# Substitutions in a minibinder against a Methanobrevibacter transcriptional regulator

The target is a transcriptional regulator from Methanobrevibacter, or possibly one domain of it.

Target sequence: MNISSYRVKVMKTLKDEVKIPTVIVKDCDIVPNHISKVLSELKEVGAVECLNEEAKGRLYGLTDLGDEIVDNLAE

Starting binder: MRTRRERRLRRARALVNFVKRYKEEILEEEYEDVKDFIQEERDEAYREALEDGNDELAEAAEELKELLNQ

Structure prediction before any mutation:
């Protein structure tokens, strides 16, 4: 449940937002050394994407699938 | 289920929100890592708004332009 609840928090904080990992850590109150793994897992399942993967920055947002997942959780 | 038009608008608005937060909370170094990408997204949003006649996207692109030029 620890990583699972972090995944839900991260997806919820990205609703209508794009964020870098530092901001996600602050907003979700996640242990910082977990954020890379959580984001990697969300990318692997197709729920988040890195908008600037070809650059050195790591700006993340929800995919259409991620949006649908969050929308269903809120209800 | 969202259209391309809706997805583009949501992305532009999300970038506006991110840049607003930079002015208040994010270190300059972290912002510089993504700045060029955000400027490219602003330009693309503006081009697409003109091509599609999308006034809402044009508004978001103009807001992003103003925030980035401050």

All structures and binding changes described here are computed predictions, and none has been checked by experiment.

## R21K

What happens when Arg21, in the binder's first helix, becomes lysine?

Predicted affinity falls. Arg21 lies against the target's Val23 and forms a salt bridge with Asp27, despite the like charge of nearby Lys19. Lysine pairs with the target's Glu17 instead. Elsewhere the binder gains some contacts, but its Glu30 loses its hold on the target's Ile20 and Thr22, which may contribute to the drop. The starting design remains the current lead.

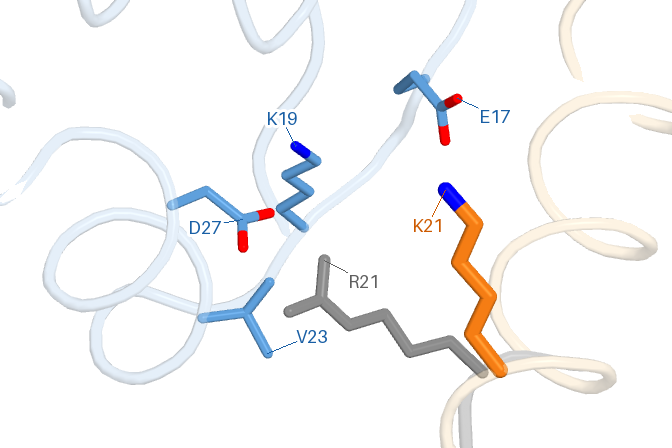
R21K is shown with the old side chain in gray, the new one in orange and the target's Glu17, Lys19, Val23 and Asp27 in blue. Only one of the repeated predictions is pictured each time, with dashes for its possible hydrogen bonds; the description keeps to bonds found in a majority of the models.

## R10N

How does the binder respond to asparagine in place of Arg10, also in the first helix?

Predicted affinity holds about level. Arg10 forms salt bridges with the target's Asp16 and Asp67 but sits near the positive Lys15. The neutral asparagine only grazes Asp16. Relief from that repulsion, along with a new salt bridge from the binder's Arg2 to Asp16, may offset the loss. The substitution is not kept.

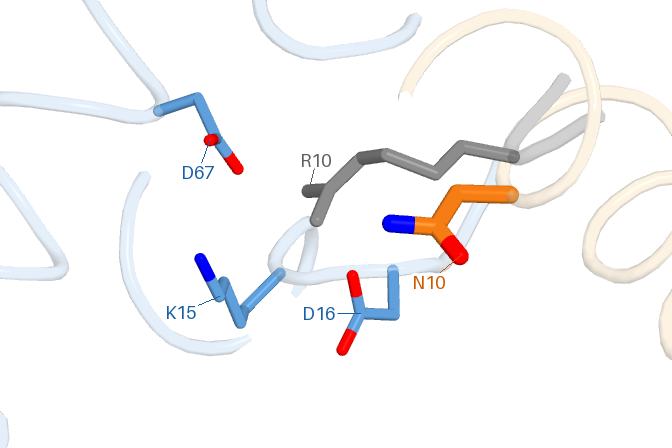
R10N is shown near the target's Lys15, Asp16 and Asp67.

## E30V

What does valine do in place of Glu30, in the binder's second helix?

It brings a large fall in predicted affinity. Glu30 rests against the target's Ile20 and Thr22 and hydrogen-bonds to the threonine. Valine is short, branched and unable to make that bond, and it only brushes the target's Ile20 and Arg58. The mutant is set aside.

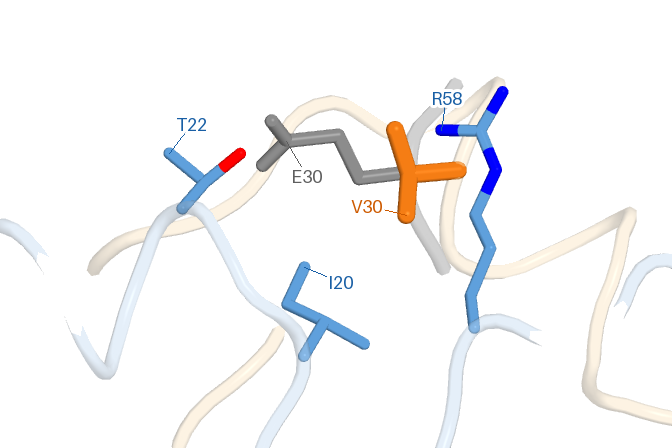
E30V is shown with the target's Ile20, Thr22 and Arg58.

## E30M

And if binder position 30 holds methionine?

Predicted affinity again falls sharply. This mutant cannot be placed reliably on the target, so its contacts are unknown. Methionine has roughly the reach of glutamate but lacks its polar end, which suggests that length alone cannot replace the hydrogen bond to the target's Thr22. Glu30 stays.

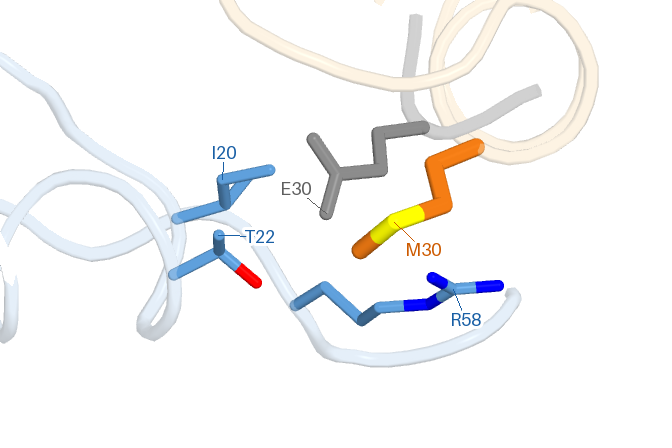
E30M is shown alongside the target's Ile20, Thr22 and Arg58.

## E30Q

How does glutamine fare at the same position?

Predicted affinity is essentially unchanged. Like glutamate, glutamine touches the target's Ile20 and hydrogen-bonds to Thr22. The negative charge therefore seems dispensable, provided a polar group reaches the threonine. With nothing gained, the current lead keeps Glu30.

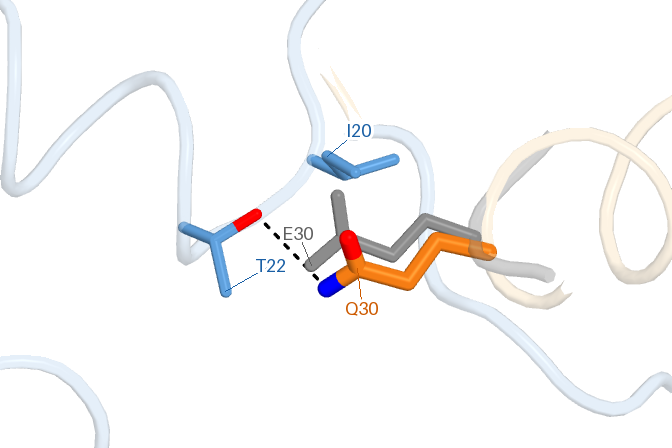
E30Q is shown beside the target's Ile20 and Thr22.

## F37L

What follows from changing Phe37, in the binder's second helix, to leucine?

The mutant matches the current lead in predicted affinity. Leucine covers the same target residues as phenylalanine: Leu51, Asn52 and Leu59. Some contacts shift along the binder's first helix, with no net effect. This patch appears to accept a sizeable hydrophobic side chain whether or not it is aromatic. Phe37 is retained.

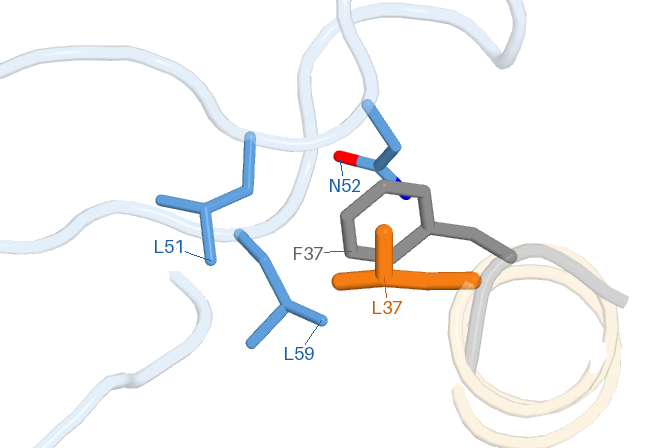
F37L is shown with the target's Leu51, Asn52 and Leu59.

## F18Q

What is the effect of glutamine in place of Phe18, in the binder's first helix?

Predicted affinity falls. The phenylalanine ring nestles among the target's Val18, Ile20 and Leu59, whereas glutamine reaches only Val18. The binder's Glu30 also loses its hydrogen bond to the target's Thr22. A polar amide is probably a poor match for this hydrophobic cluster, and the substitution is dropped.

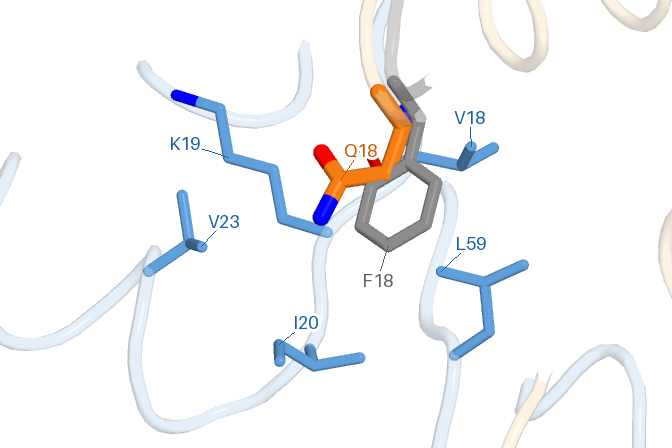
F18Q is shown among the target's Val18, Lys19, Ile20, Val23 and Leu59.

## E30N

What does asparagine do in place of the binder's Glu30?

Here predicted affinity falls. Asparagine has the same amide as glutamine but is one carbon shorter. It makes only faint contact with the target's Thr22, losing both the hydrogen bond and the packing against Ile20. Together, the mutants at this position suggest that it needs both reach and a polar tip. The current lead is unchanged.

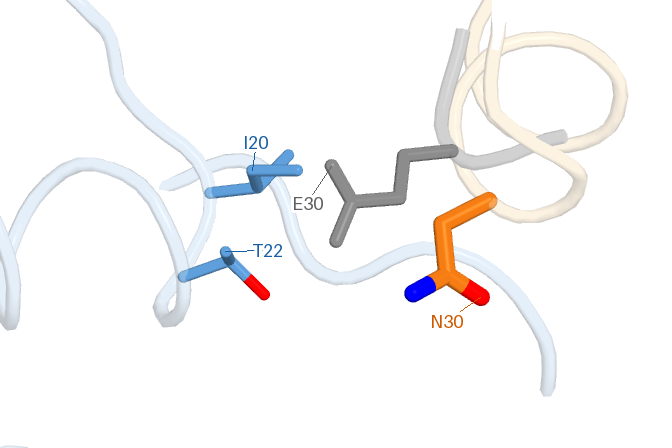
E30N is shown near the target's Ile20 and Thr22.

## F18K

How does the binder fare with lysine replacing Phe18?

Predicted affinity falls steeply, and no dependable bound arrangement emerges. The likely reason is that a charge now stands where the ring met the target's Val18, Ile20 and Leu59. Burying a charge among such side chains would cost even more than burying glutamine's neutral amide. Phe18 stays.

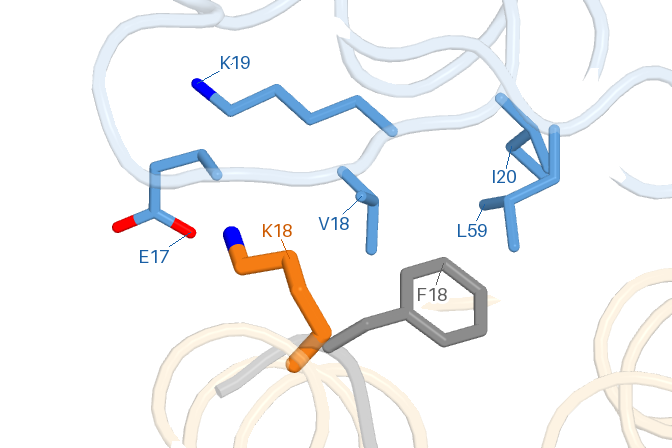
F18K is shown with the target's Glu17, Val18, Lys19, Ile20 and Leu59.

## E25R

What comes of swapping Glu25, at the end of the binder's first helix, for arginine?

Predicted affinity rises. Glu25 has only a glancing contact with the target's Lys26. Arg25 makes a backbone hydrogen bond to that lysine and a salt bridge with the target's Asp27, so the reversed charge seems to suit this spot.

Its neighbors adjust as well. The binder's Arg21 leaves Asp27 and the like charge of Lys19 to pair with the target's Glu17, and the binder's Tyr22 hydrogen-bonds to Glu17 too. Both acidic residues now have partners, which may add to the gain. This mutant becomes the current lead.

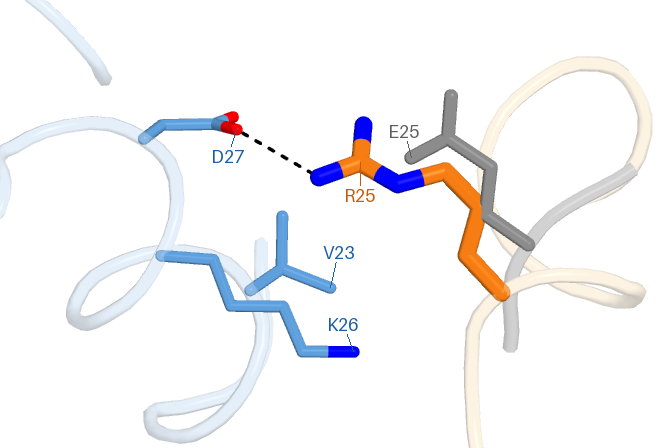
E25R is shown with the target's Val23, Lys26 and Asp27.

## A14L

With Arg25 in place, what does leucine do instead of Ala14, in the binder's first helix?

It makes predicted affinity rise. Alanine touches the target's Glu17 and Val18, and the larger leucine extends that contact to Asp16, plausibly covering more of this target loop. The binder's Arg2 also gains a salt bridge with the target's Asp64 and is no longer close to Lys15. The current lead now carries both E25R and A14L.

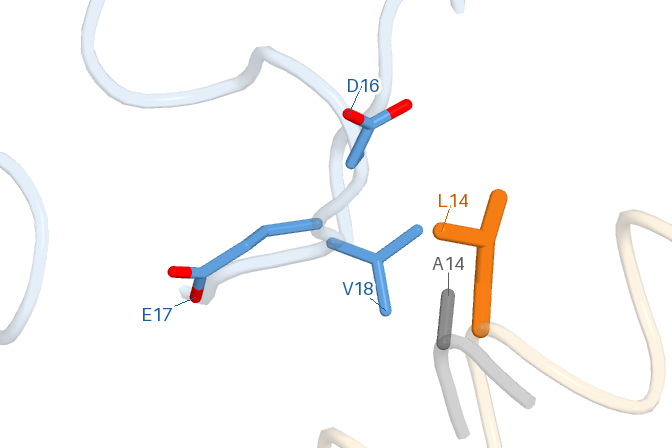
A14L is shown beside the target's Asp16, Glu17 and Val18.

## N54S

What happens when Asn54, in a binder loop, becomes serine?

Predicted affinity falls. Neither side chain is in lasting contact with the target, so the contacts do not explain the result. An effect on the binder's own loop is possible but unproven. Asn54 is kept.

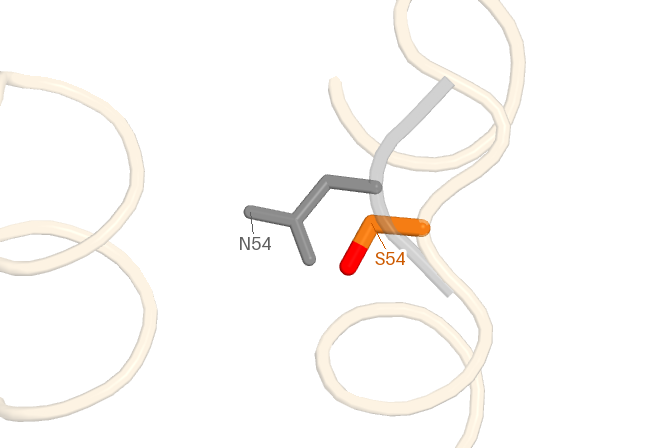
N54S is shown with no target residue close enough to be drawn.

## E32Q

How does the binder respond when Glu32, in its second helix, becomes glutamine?

Predicted affinity stays about the same. Neither residue engages the target consistently, so this charge probably matters little to the interface. The binder's Val34 and Ile38 come into contact with the target's Leu59, without evident benefit. The substitution is not carried forward.

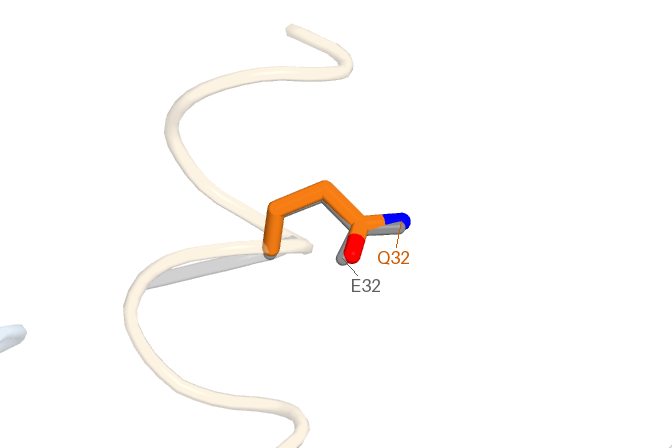
E32Q is shown without target residues, as none lies near enough.

## R21K alongside E25R and A14L

What does lysine at binder position 21 do in the current lead?

This time predicted affinity is about unchanged. Arg21 now lies against the target's Glu17 and forms a salt bridge with it, and lysine does both as well. In the starting design the same substitution gave up the bridge to the target's Asp27, a role that the binder's Arg25 has since taken over. The cost of a substitution can thus depend on its neighbors. Arg21 remains.

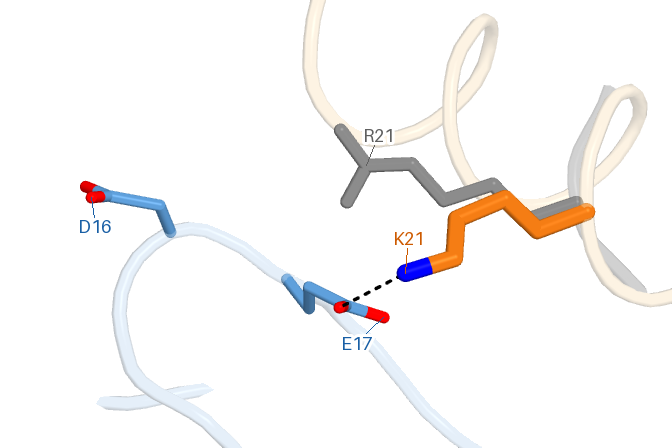
R21K is shown near the target's Asp16 and Glu17.

## Y22R

What is the effect of arginine in place of Tyr22, in the binder's first helix?

There is no clear change in predicted affinity. Tyr22 hydrogen-bonds to the target's Glu17 and also lies along Lys19 and Val23, while arginine finds no stable partner. The binder's Arg25 gains a salt bridge with Glu17, which may compensate, although it also comes near the positive Lys19. The current lead keeps its tyrosine.

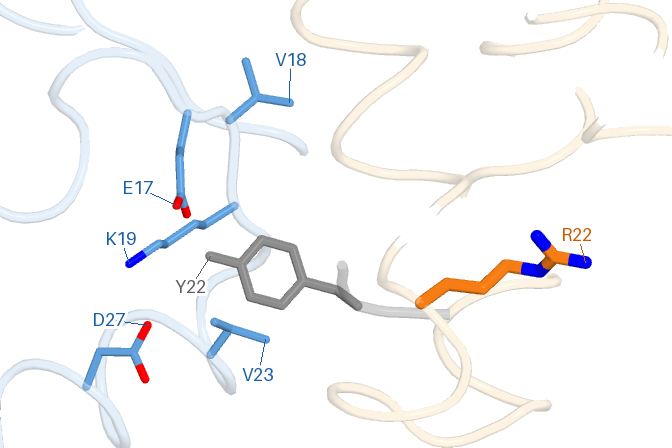
Y22R is shown with the target's Glu17, Val18, Lys19, Val23 and Asp27.

## I26T

What follows when Ile26, in the loop after the binder's first helix, becomes threonine?

Predicted affinity falls a long way. Both residues touch the target's Ile20, but threonine is smaller and more polar, so it probably fits that hydrophobic surface less well. The disturbance also spreads: the binder's Phe18 and Tyr22 lose contact with the target's Lys19, and Tyr22 loses its hydrogen bond to Glu17. Similar losses are tolerated in Y22R, so they are unlikely to be the whole explanation. Ile26 stays.

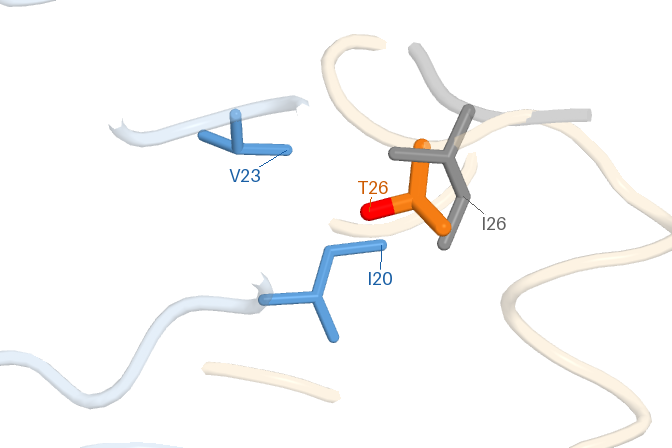
I26T is shown beside the target's Ile20 and Val23.

## The resulting design

The best design overall carries E25R and A14L. Its predicted affinity is far above that of the starting binder, and its interface is modelled with confidence.

Final binder: MRTRRERRLRRARLLVNFVKRYKERILEEEYEDVKDFIQEERDEAYREALEDGNDELAEAAEELKELLNQ

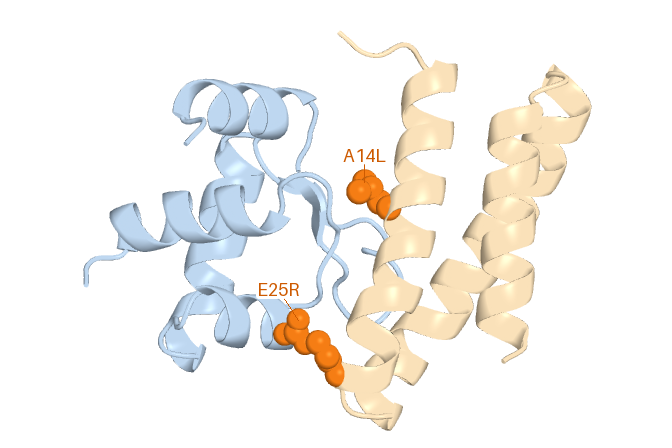
The whole final complex is shown with the target in pale blue, the binder in pale orange and the side chains that differ from the start as orange spheres.

## What does this target want from a binder?

The predictions favor hydrophobic cover for the target's Val18, Ile20 and Leu59, supplied by the binder's Phe18 and Ile26. Leucine does better than alanine at binder position 14, against the target loop from Asp16 to Val18. At binder position 37, phenylalanine and leucine serve about equally beside the target's Leu51, Asn52 and Leu59.

Binder position 30 calls for a long side chain with a polar tip, glutamate or glutamine, that can hydrogen-bond to the target's Thr22. Around these contacts, the models favor positive charge facing the target's acids. Arginine at binder position 25 pairs with Asp27, and once it and Leu14 are present, either arginine or lysine at 21 can pair with Glu17. The binder's Arg2, Arg7 and Arg10 meet the target's Asp64 and Asp67, although Arg10, the only one of them varied, appears replaceable. The binder's Tyr22 and Glu32 also each tolerate the substitution tried.

The predictions argue against polar or charged side chains at binder position 18, threonine at 26, and short or nonpolar ones at 30. They also disfavor serine at 54, even though that position lies away from the target.